# Side-chain swaps in a minibinder against an ascorbate-specific EIIA component

The target is the EIIA component of the ascorbate-specific phosphotransferase system from Holdemania. The site addressed here joins a helical face, where nonpolar side chains lie between glutamates, to a neighbouring stretch of loops.

Target sequence: MEILKDIVDSKHYIFCEGFSDWTEAIKAAAAPLLAEGIIENTYVDAIIENVKEYGPYIIIAPEVAMPHSTLGGSGVHDTCISFMKTEKPVVFDPNDPTKNARLFFTLAATDNEKHLSNMVALAEFLLKEGAIEDLLKAKNADDLMKAHCKYSE

Starting binder, 63 residues: SFRFLHNIVEIGAGTSKRALEKTNPELGKEADKIHQRVVNDPDLTNDELKEIMKQLIDLFKRQ

Predicted structure:
């Protein structure tokens, strides 16, 4: 499993204080991929529109969001995962704190098979005991590499 | 504690169904059955959930 190592090597990570607006959080989480042309703004817009229409389906667990629109291809030109951690929770539903998130794993994939494979790899990493807690404490890329080394055994 | 893998597999199966319905209705039906299994069985083990994701990946390989 190489998710965190790839994030650090590609510099697809952000550490920031927080956002009062979840749409700004989604845009910020996608920014490294937008800047490199890996994704187009249409992909980011699709994620936001889907959350508005269907609710915060991207929240996969308390503290953890997995921004994605549909399975791969449209508006996506490479396959990778980008990481953002906020110090303050981002609120997606003020009446449901289980929909708050501080960890954001933005999924980009050029096809459906690669998209599903990224979801599996992410799930397997997040299931490791202590992994989410360590990521919530992380302050920089060195901390991400420490987590990579700790959970790669 | 929280059901990470179940939630991810449910999301993956639902999006697979929607994608496959557009390109191959027969494989879309297979993905729908898988999605319904995940929705209707809260007691799937992590090993079963991993196998389900493998099945979903295999559907796209058959396309």
């Amino acid at each position: 499993m190489e998710i965190l190592k790839d994030i650090v090597d590609s510099k697809h990570y952000i550490f920031c204080e927080g956002f009062s607006d979840w749409t700004e959080a989604i845009k910020a989480a996608a920014a490294p991929l937008l800047a490199e042309g890996i994704i187009e703004n249409t992909y980011v817009d699709a994620i936001i529109e889907n959350v508005k229409e269907y609710g915060p389906y991207i929240i996969i667990a308390p503290e953890v969001a997995m921004p994605h629109s549909t399975l791969g291809g449209s508006g996506v030109h490479d396959t990778c995962i980008s990481f953002m951690k906020t110090e303050k929770p981002v609120v997606f539903d003020p009446n449901d704190p289980t929909k708050n998130a501080r960890l954001f794993f933005t999924l980009a994939a050029t096809d459906n098979e690669k998209h599903l494979s990224n979801m599996v790899a992410l799930a397997e990493f997040l299931l490791k005991e202590g992994a989410i807690e360590d990521l919530l404490k992380a302050k920089n890329a060195d901390d991400l590499m420490k987590a990579h080394c700790k959970y790669s055994e | 504690s929280f059901r990470f893998l179940h939630n991810i597999v449910e999301i993956g199966a639902g999006t697979s169904k929607r994608a496959l319905e557009k390109t191959n209705p027969e494989l879309g039906k297979e993905a729908d059955k898988i999605h319904q299994r995940v929705v209707n069985d809260p007691d799937l083990t992590n090993d079963e959930l991993k196998e389900i994701m493998k099945q979903l990946i295999d559907l796209f390989k058959r396309q």

All structures and binding outcomes described here are computed predictions, and none has been tested by experiment.

The starting binder engages mainly through its first and third helices. From helix 1, Phe4 lies against target Ala61, Leu127 and Ile132, Asn7 hydrogen-bonds to the backbone of target Ile60, and Ile8 meets target Ile60, Met119 and Ala123. From helix 3, Met53, Ile57 and Phe60 gather around target Leu116, while Lys50 and Lys61 form salt bridges with target Glu124 and Glu113, respectively. Each round makes one swap in the best design so far and is judged against that design.

## Round 1: F4I

Engineered into the starting design, F4I is predicted to tighten binding greatly. Binder Phe4 rests against target Ala61, Leu127 and Ile132, whereas isoleucine settles against target Leu126 and Leu127. A compact, branched side chain probably fits these leucines better than a rigid aromatic ring does. The swap is carried forward.

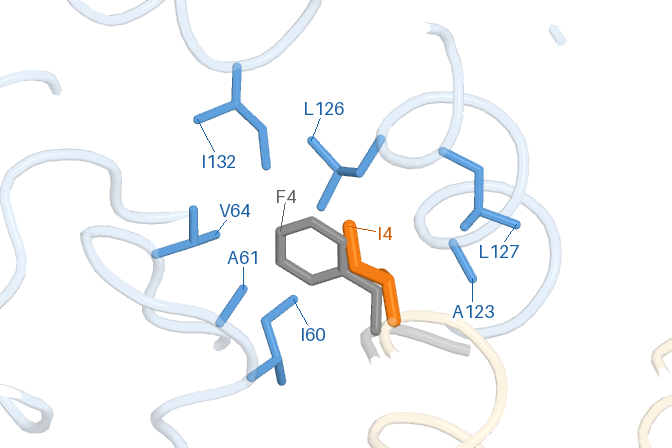
F4I, with the old side chain in gray, the new one in orange and target residues, including Ala61, Leu126, Leu127 and Ile132, in blue. Here and below, any dashes link polar atoms that lie close in one sampled model; a bond that most other predictions lack is treated as absent in the text.

## Round 2: L56K

For L56K, predicted binding moves sharply downward. Binder position 56, in helix 3, only grazes target Leu116 as either leucine or lysine, so the contacts do not explain the loss. Leucine may instead support the binder's own packing, which a charged side chain could upset. Leu56 stays.

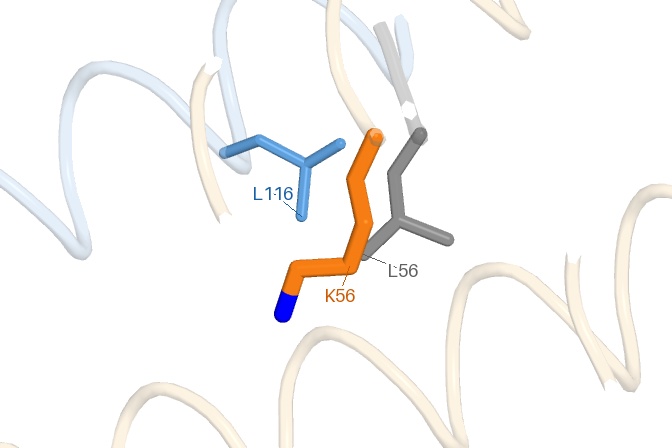
L56K beside target Leu116.

## Round 3: S1Y

Following S1Y, the modelled complex shows impaired binding. Neither serine nor tyrosine makes lasting contact with the target from the binder's N-terminal loop. A bulky ring may be awkward at this end of the chain, but the contacts offer no explanation. The swap is dropped.

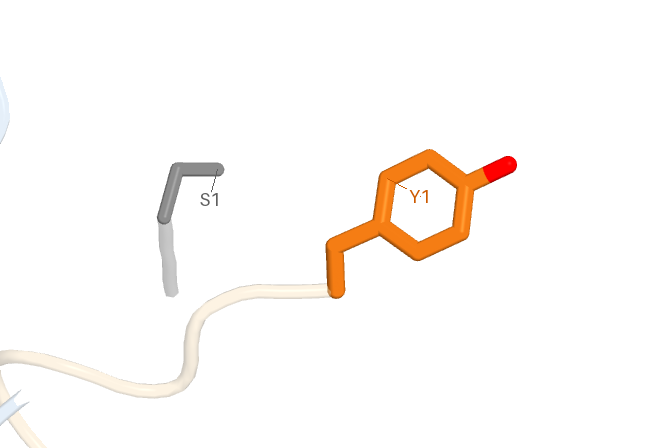
S1Y, with the old binder laid onto the new pose and no target residue near enough to draw.

## Round 4: L56I

With L56I, the binder's predicted hold on the target loosens. Isoleucine brushes target Leu116 just as leucine does, and binder Ile4 even gains contact with target Ala123. Because the two isomers are similarly nonpolar, the loss suggests that shape matters at position 56, perhaps for seating helix 3 within the binder. Leucine is retained.

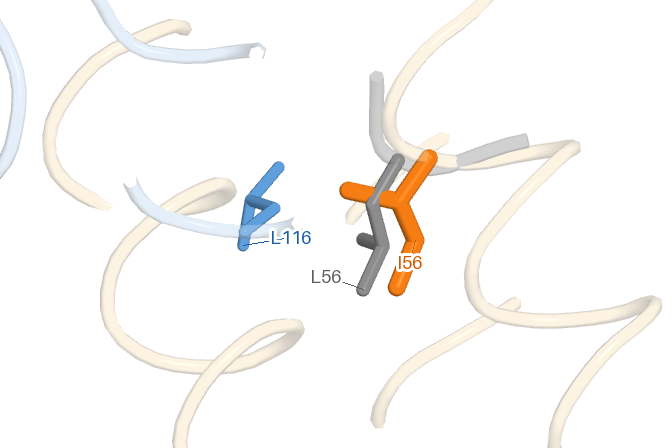
L56I next to target Leu116.

## Round 5: K50R

K50R makes the binder a better predicted partner for the target. In helix 3, Lys50 both leans on target Glu124 and forms a salt bridge with it, while arginine keeps only the bridge. Its flat guanidinium group may pair with the carboxylate in a more favorable geometry. The best design so far becomes F4I+K50R.

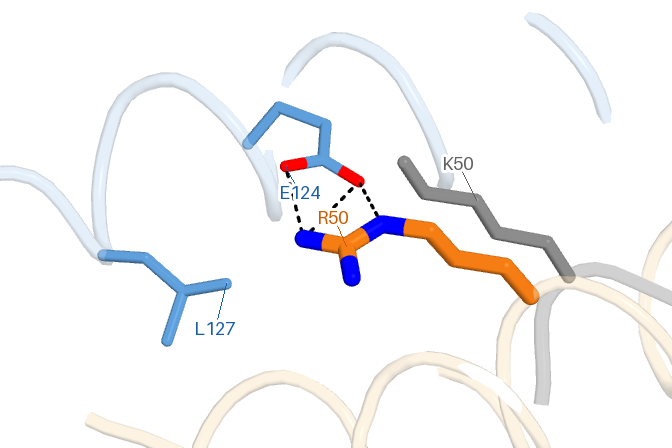
K50R with target Glu124 and Leu127.

## Round 6: I4W

If the binder is edited by I4W, it is expected to bind less strongly. In the current model, binder Ile4 touches target Ala61 and Leu126. Tryptophan keeps both and also reaches target Ile60, Val64, Leu127 and Ile132, so wider contact need not mean a better fit. As with phenylalanine, a large ring may keep helix 1 from settling properly. Ile4 stays.

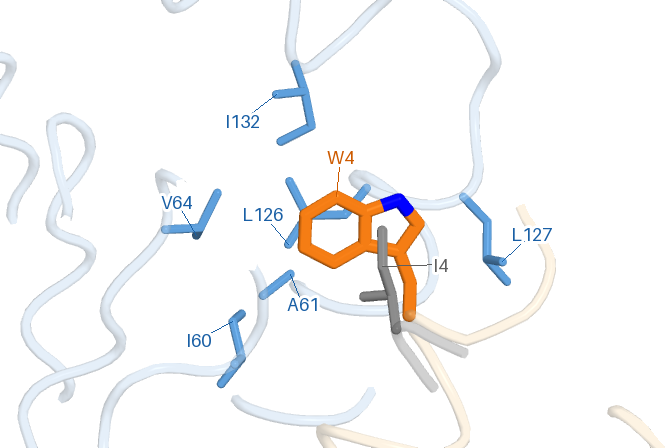
I4W among target Ile60, Ala61, Val64, Leu126, Leu127 and Ile132.

## Round 7: N46T

Introduced into the best design so far, N46T preserves predicted binding. Binder Asn46, in helix 3, only skims target Leu127, and threonine has no persistent target contact. So marginal a touch apparently contributes little. The swap is not kept.

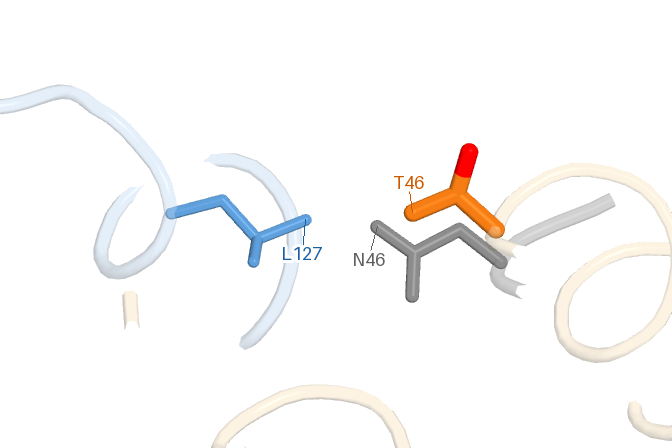
N46T near target Leu127.

## Round 8: L56F

The direction of predicted binding after L56F is downward. Phenylalanine, like leucine, makes only glancing contact with target Leu116. Alongside the lysine and isoleucine results, this suggests that binder position 56 needs the particular shape of leucine, for reasons the interface does not reveal. Leu56 remains.

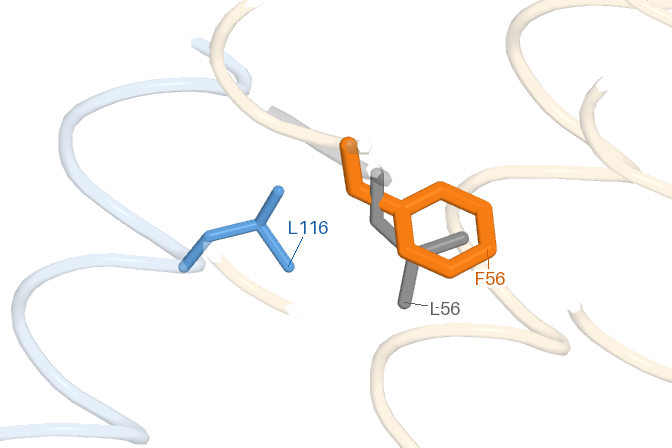
L56F alongside target Leu116.

## Round 9: N46M

Following N46M, the computed complex shows essentially unchanged binding. Methionine lies against target Leu127, which binder Asn46 scarcely reaches. The nonpolar pairing is chemically reasonable, but it may be too peripheral to matter. Asn46 is retained.

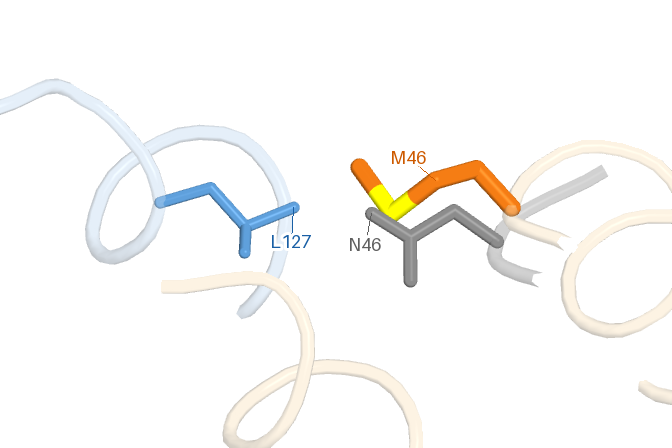
N46M beside target Leu127.

## Round 10: F2K

With F2K, the modelled hold on the target is about the same. Binder Phe2 touches target Ala61 and Pro62 in the starting design, but in the best design so far this loop residue has no stable target contact, and neither does lysine. That detachment probably explains why a charge can replace a ring. The swap is set aside.

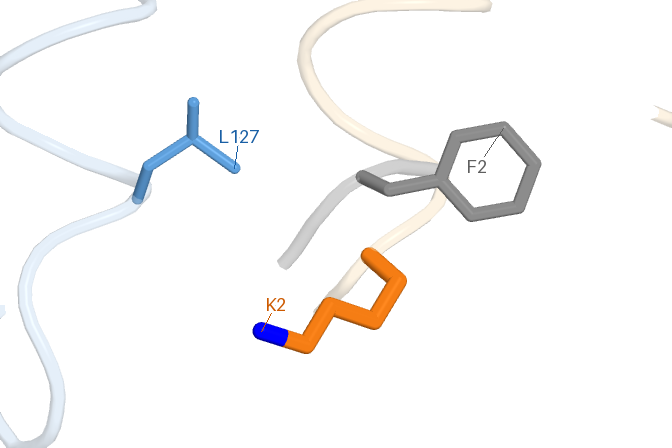
F2K with target Leu127.

## Round 11: I11V

I11V leaves the binder predicted to bind much as before. In helix 1, Ile11 nestles against target Tyr57, Ile60 and His68, whereas the shorter valine only grazes target Tyr57, Met66, His68 and Met119. The looser packing has no evident cost, perhaps because neighbouring residues hold the helix in place. Ile11 stays.

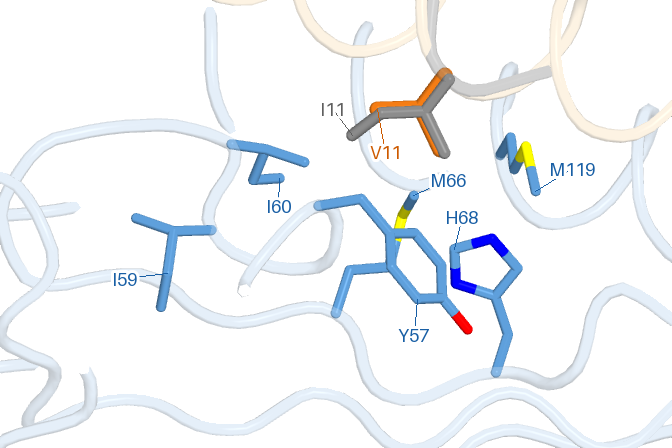
I11V among target Tyr57, Ile60, Met66, His68 and Met119.

## Round 12: F60G

Edited by F60G, the binder is expected to bind about as strongly. Removing the ring from helix 3 ends its contacts with target Asn112 and Leu116. Meanwhile, binder Thr15 and Ser16 gain hydrogen bonds to target Asn112, and binder Ile4 picks up target Leu127. These gains may offset the loss, so the result does not show that Phe60 is idle. Phenylalanine is kept.

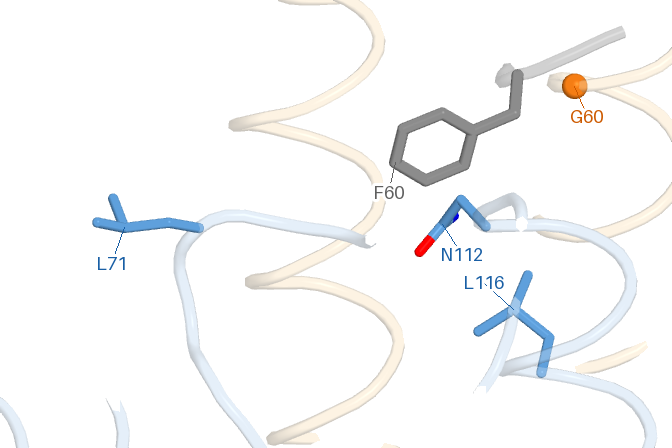
F60G with target Leu71, Asn112 and Leu116.

## Round 13: A19N

Built into the best design so far, A19N tightens predicted binding. Binder Ala19, in helix 1, has no lasting target contact. Asparagine hydrogen-bonds to the backbone of target Thr70 and to target Asn112, and binder Phe60 gains contact with target Glu113. The amide can both donate and accept hydrogen bonds, and it plausibly anchors helix 1 where the target's loop and helical face meet. The best design so far is now F4I+A19N+K50R.

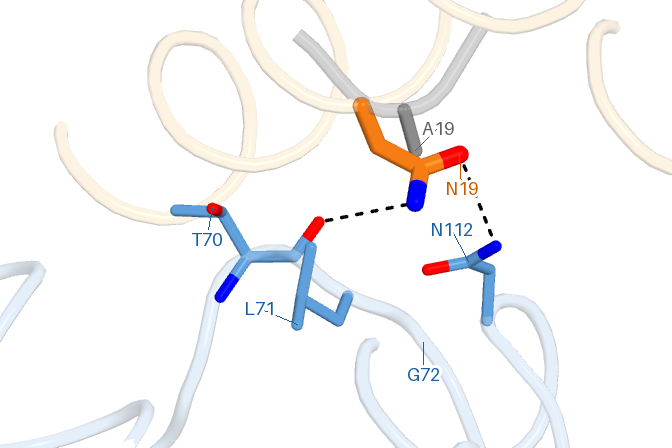
A19N with target Thr70, Leu71, Gly72 and Asn112.

## Round 14: T15D

For T15D, predicted binding shows no clear movement. Aspartate keeps the hydrogen bond from binder Thr15 to target His68, but rests on target Leu71 instead of His68 and Thr70. Nearby contacts shift as well: binder Asn19 loses its bond to the target Thr70 backbone, while binder Phe60 gains target Leu71. Gains and losses seem to balance, and Thr15 stays.

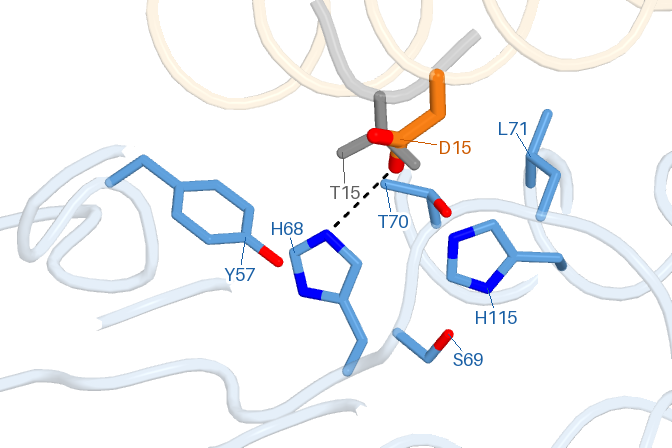
T15D beside target His68, Thr70 and Leu71.

## Round 15: I57T

Following I57T, the modelled complex binds much as it did. Binder Ile57, in helix 3, contacts target Glu113 and Leu116, while the smaller, more polar threonine retains only Glu113. Binder Met53 and Phe60 may cover the target leucine well enough without it. The swap is not carried forward.

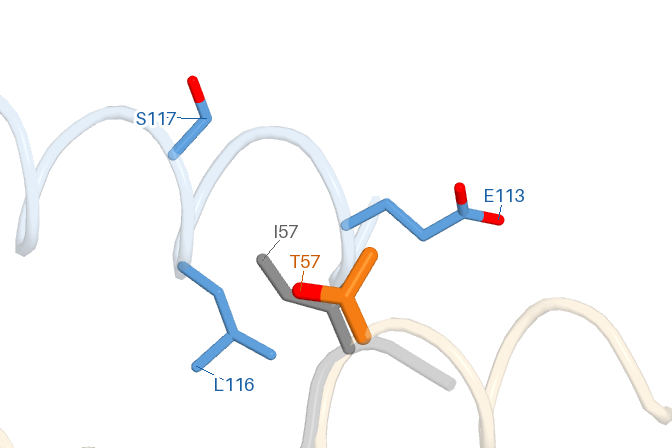
I57T with target Glu113, Leu116 and Ser117.

## Round 16: L56S

With L56S, the computed hold on the target weakens. The faint touch on target Leu116 persists, but helix 1 contacts rearrange. Despite some new packing, binder Ile11 loses target Tyr57 and Ile60, and binder Thr15 loses its hydrogen bond to target His68. Such distant effects would fit a structural role for Leu56, which is retained.

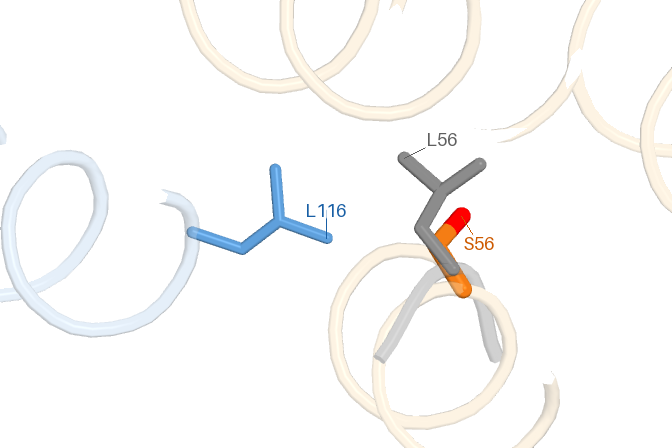
L56S near target Leu116.

## Round 17: R18M

R18M makes no appreciable difference to predicted binding. Binder Arg18, in helix 1, lies along target Tyr54 and Thr70, and methionine keeps only Thr70. Among other shifts, binder Thr15 loses its bond to target His68 as binder Ile11 gains contact with that histidine. The positive charge appears dispensable, but nothing is gained by removing it, and Arg18 stays.

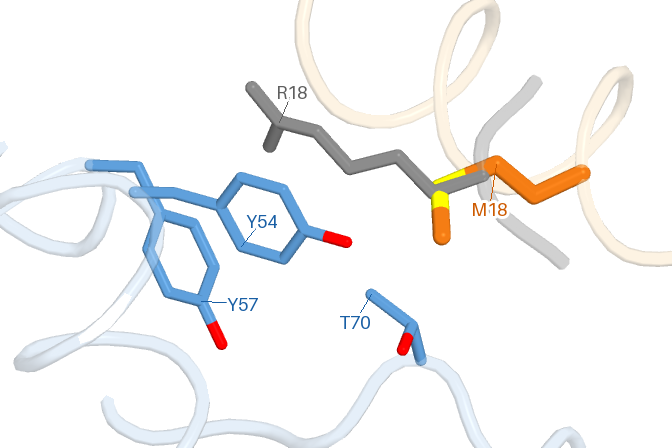
R18M with target Tyr54, Tyr57 and Thr70.

## Round 18: K61Y

If the binder carries K61Y, it is predicted to bind less strongly. Binder Lys61, in helix 3, rests against target Glu113 and shares a backbone hydrogen bond with it. Tyrosine keeps the packing without the bond, and binder Thr15 also loses its bond to target His68. A flexible, positive side chain probably suits this acidic spot better than a neutral ring. Lys61 is kept.

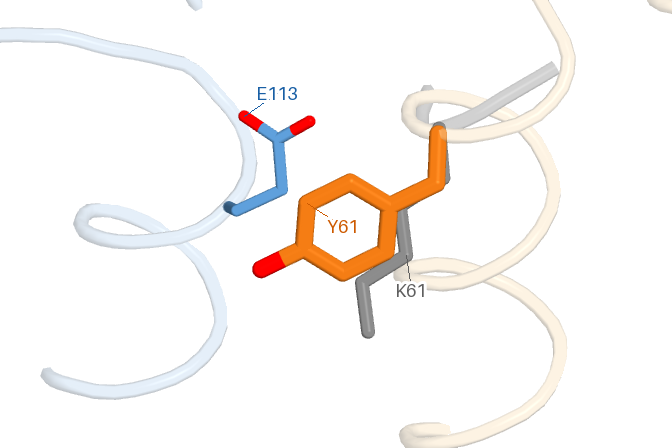
K61Y beside target Glu113.

## Round 19: S1W

Engineered into the best design so far, S1W loosens predicted binding. Neither residue at binder position 1 holds a steady contact with the target. Elsewhere, binder Ile11 loses target Ile60 and binder Phe60 loses target Glu113, while binder Ile4 gains target Ala61. The same shifts accompany the neutral R18M, so they are a weak explanation, although the result echoes S1Y. Ser1 stays.

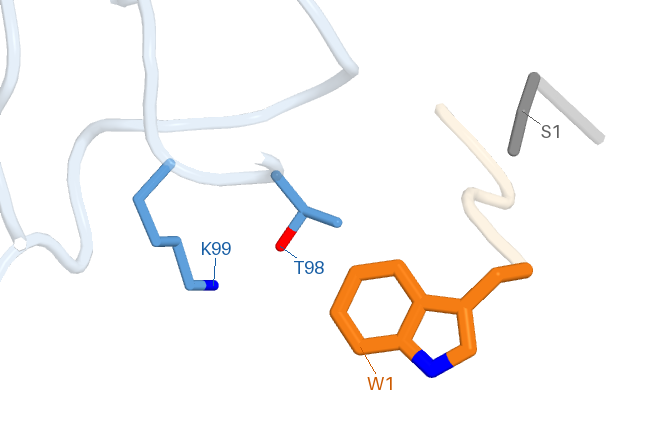
S1W, with the old binder laid onto the new pose, near target Thr98 and Lys99.

## F4I+A19N+K50R and what the target favors

The best design overall is F4I+A19N+K50R. It is predicted to bind far better than the starting design, and its interface is modelled with confidence.

Final binder sequence: SFRILHNIVEIGAGTSKRNLEKTNPELGKEADKIHQRVVNDPDLTNDELREIMKQLIDLFKRQ

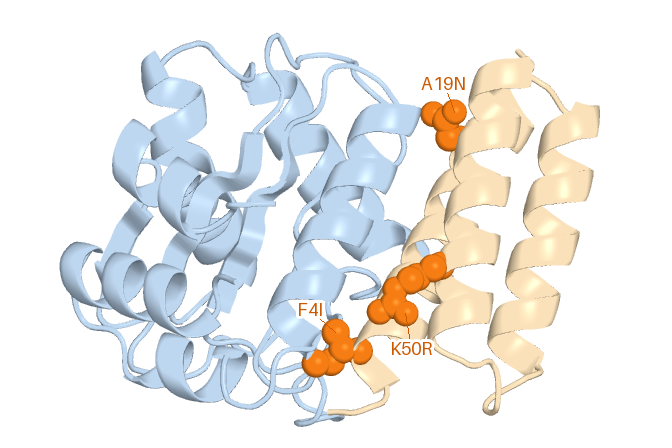
The whole final complex, with the target in pale blue, the binder in pale orange and the side chains changed by F4I+A19N+K50R as orange spheres.

The predictions favor a nonpolar centre bordered by polar anchors. On binder helix 1, they favor a compact aliphatic residue at position 4 against target Leu126, with Leu5 on target Leu127 and Ile8 and Ile11 around target Ile60. Hydrogen bonds secure the same helix, running from Asn7 to the target Ile60 backbone, from Thr15 to target His68, and from an amide at position 19 to target Thr70 and Asn112.

On binder helix 3, Met53, Ile57 and Phe60 cover target Leu116. Basic residues are favored on either side of them, with arginine at position 50 facing target Glu124 and lysine at position 61 facing target Glu113. Binder positions 2, 11, 15, 18, 46, 57 and 60 tolerate the individual swaps tried, while the roles of positions 5, 7, 8 and 53 rest on modelled contacts alone.

The predictions disfavor aromatic residues at binder positions 1, 4 and 61, as well as every replacement tried for Leu56, even though that residue hardly meets the target. Overall, they favor side chains of well-matched shape and polarity over those that simply touch more of the surface.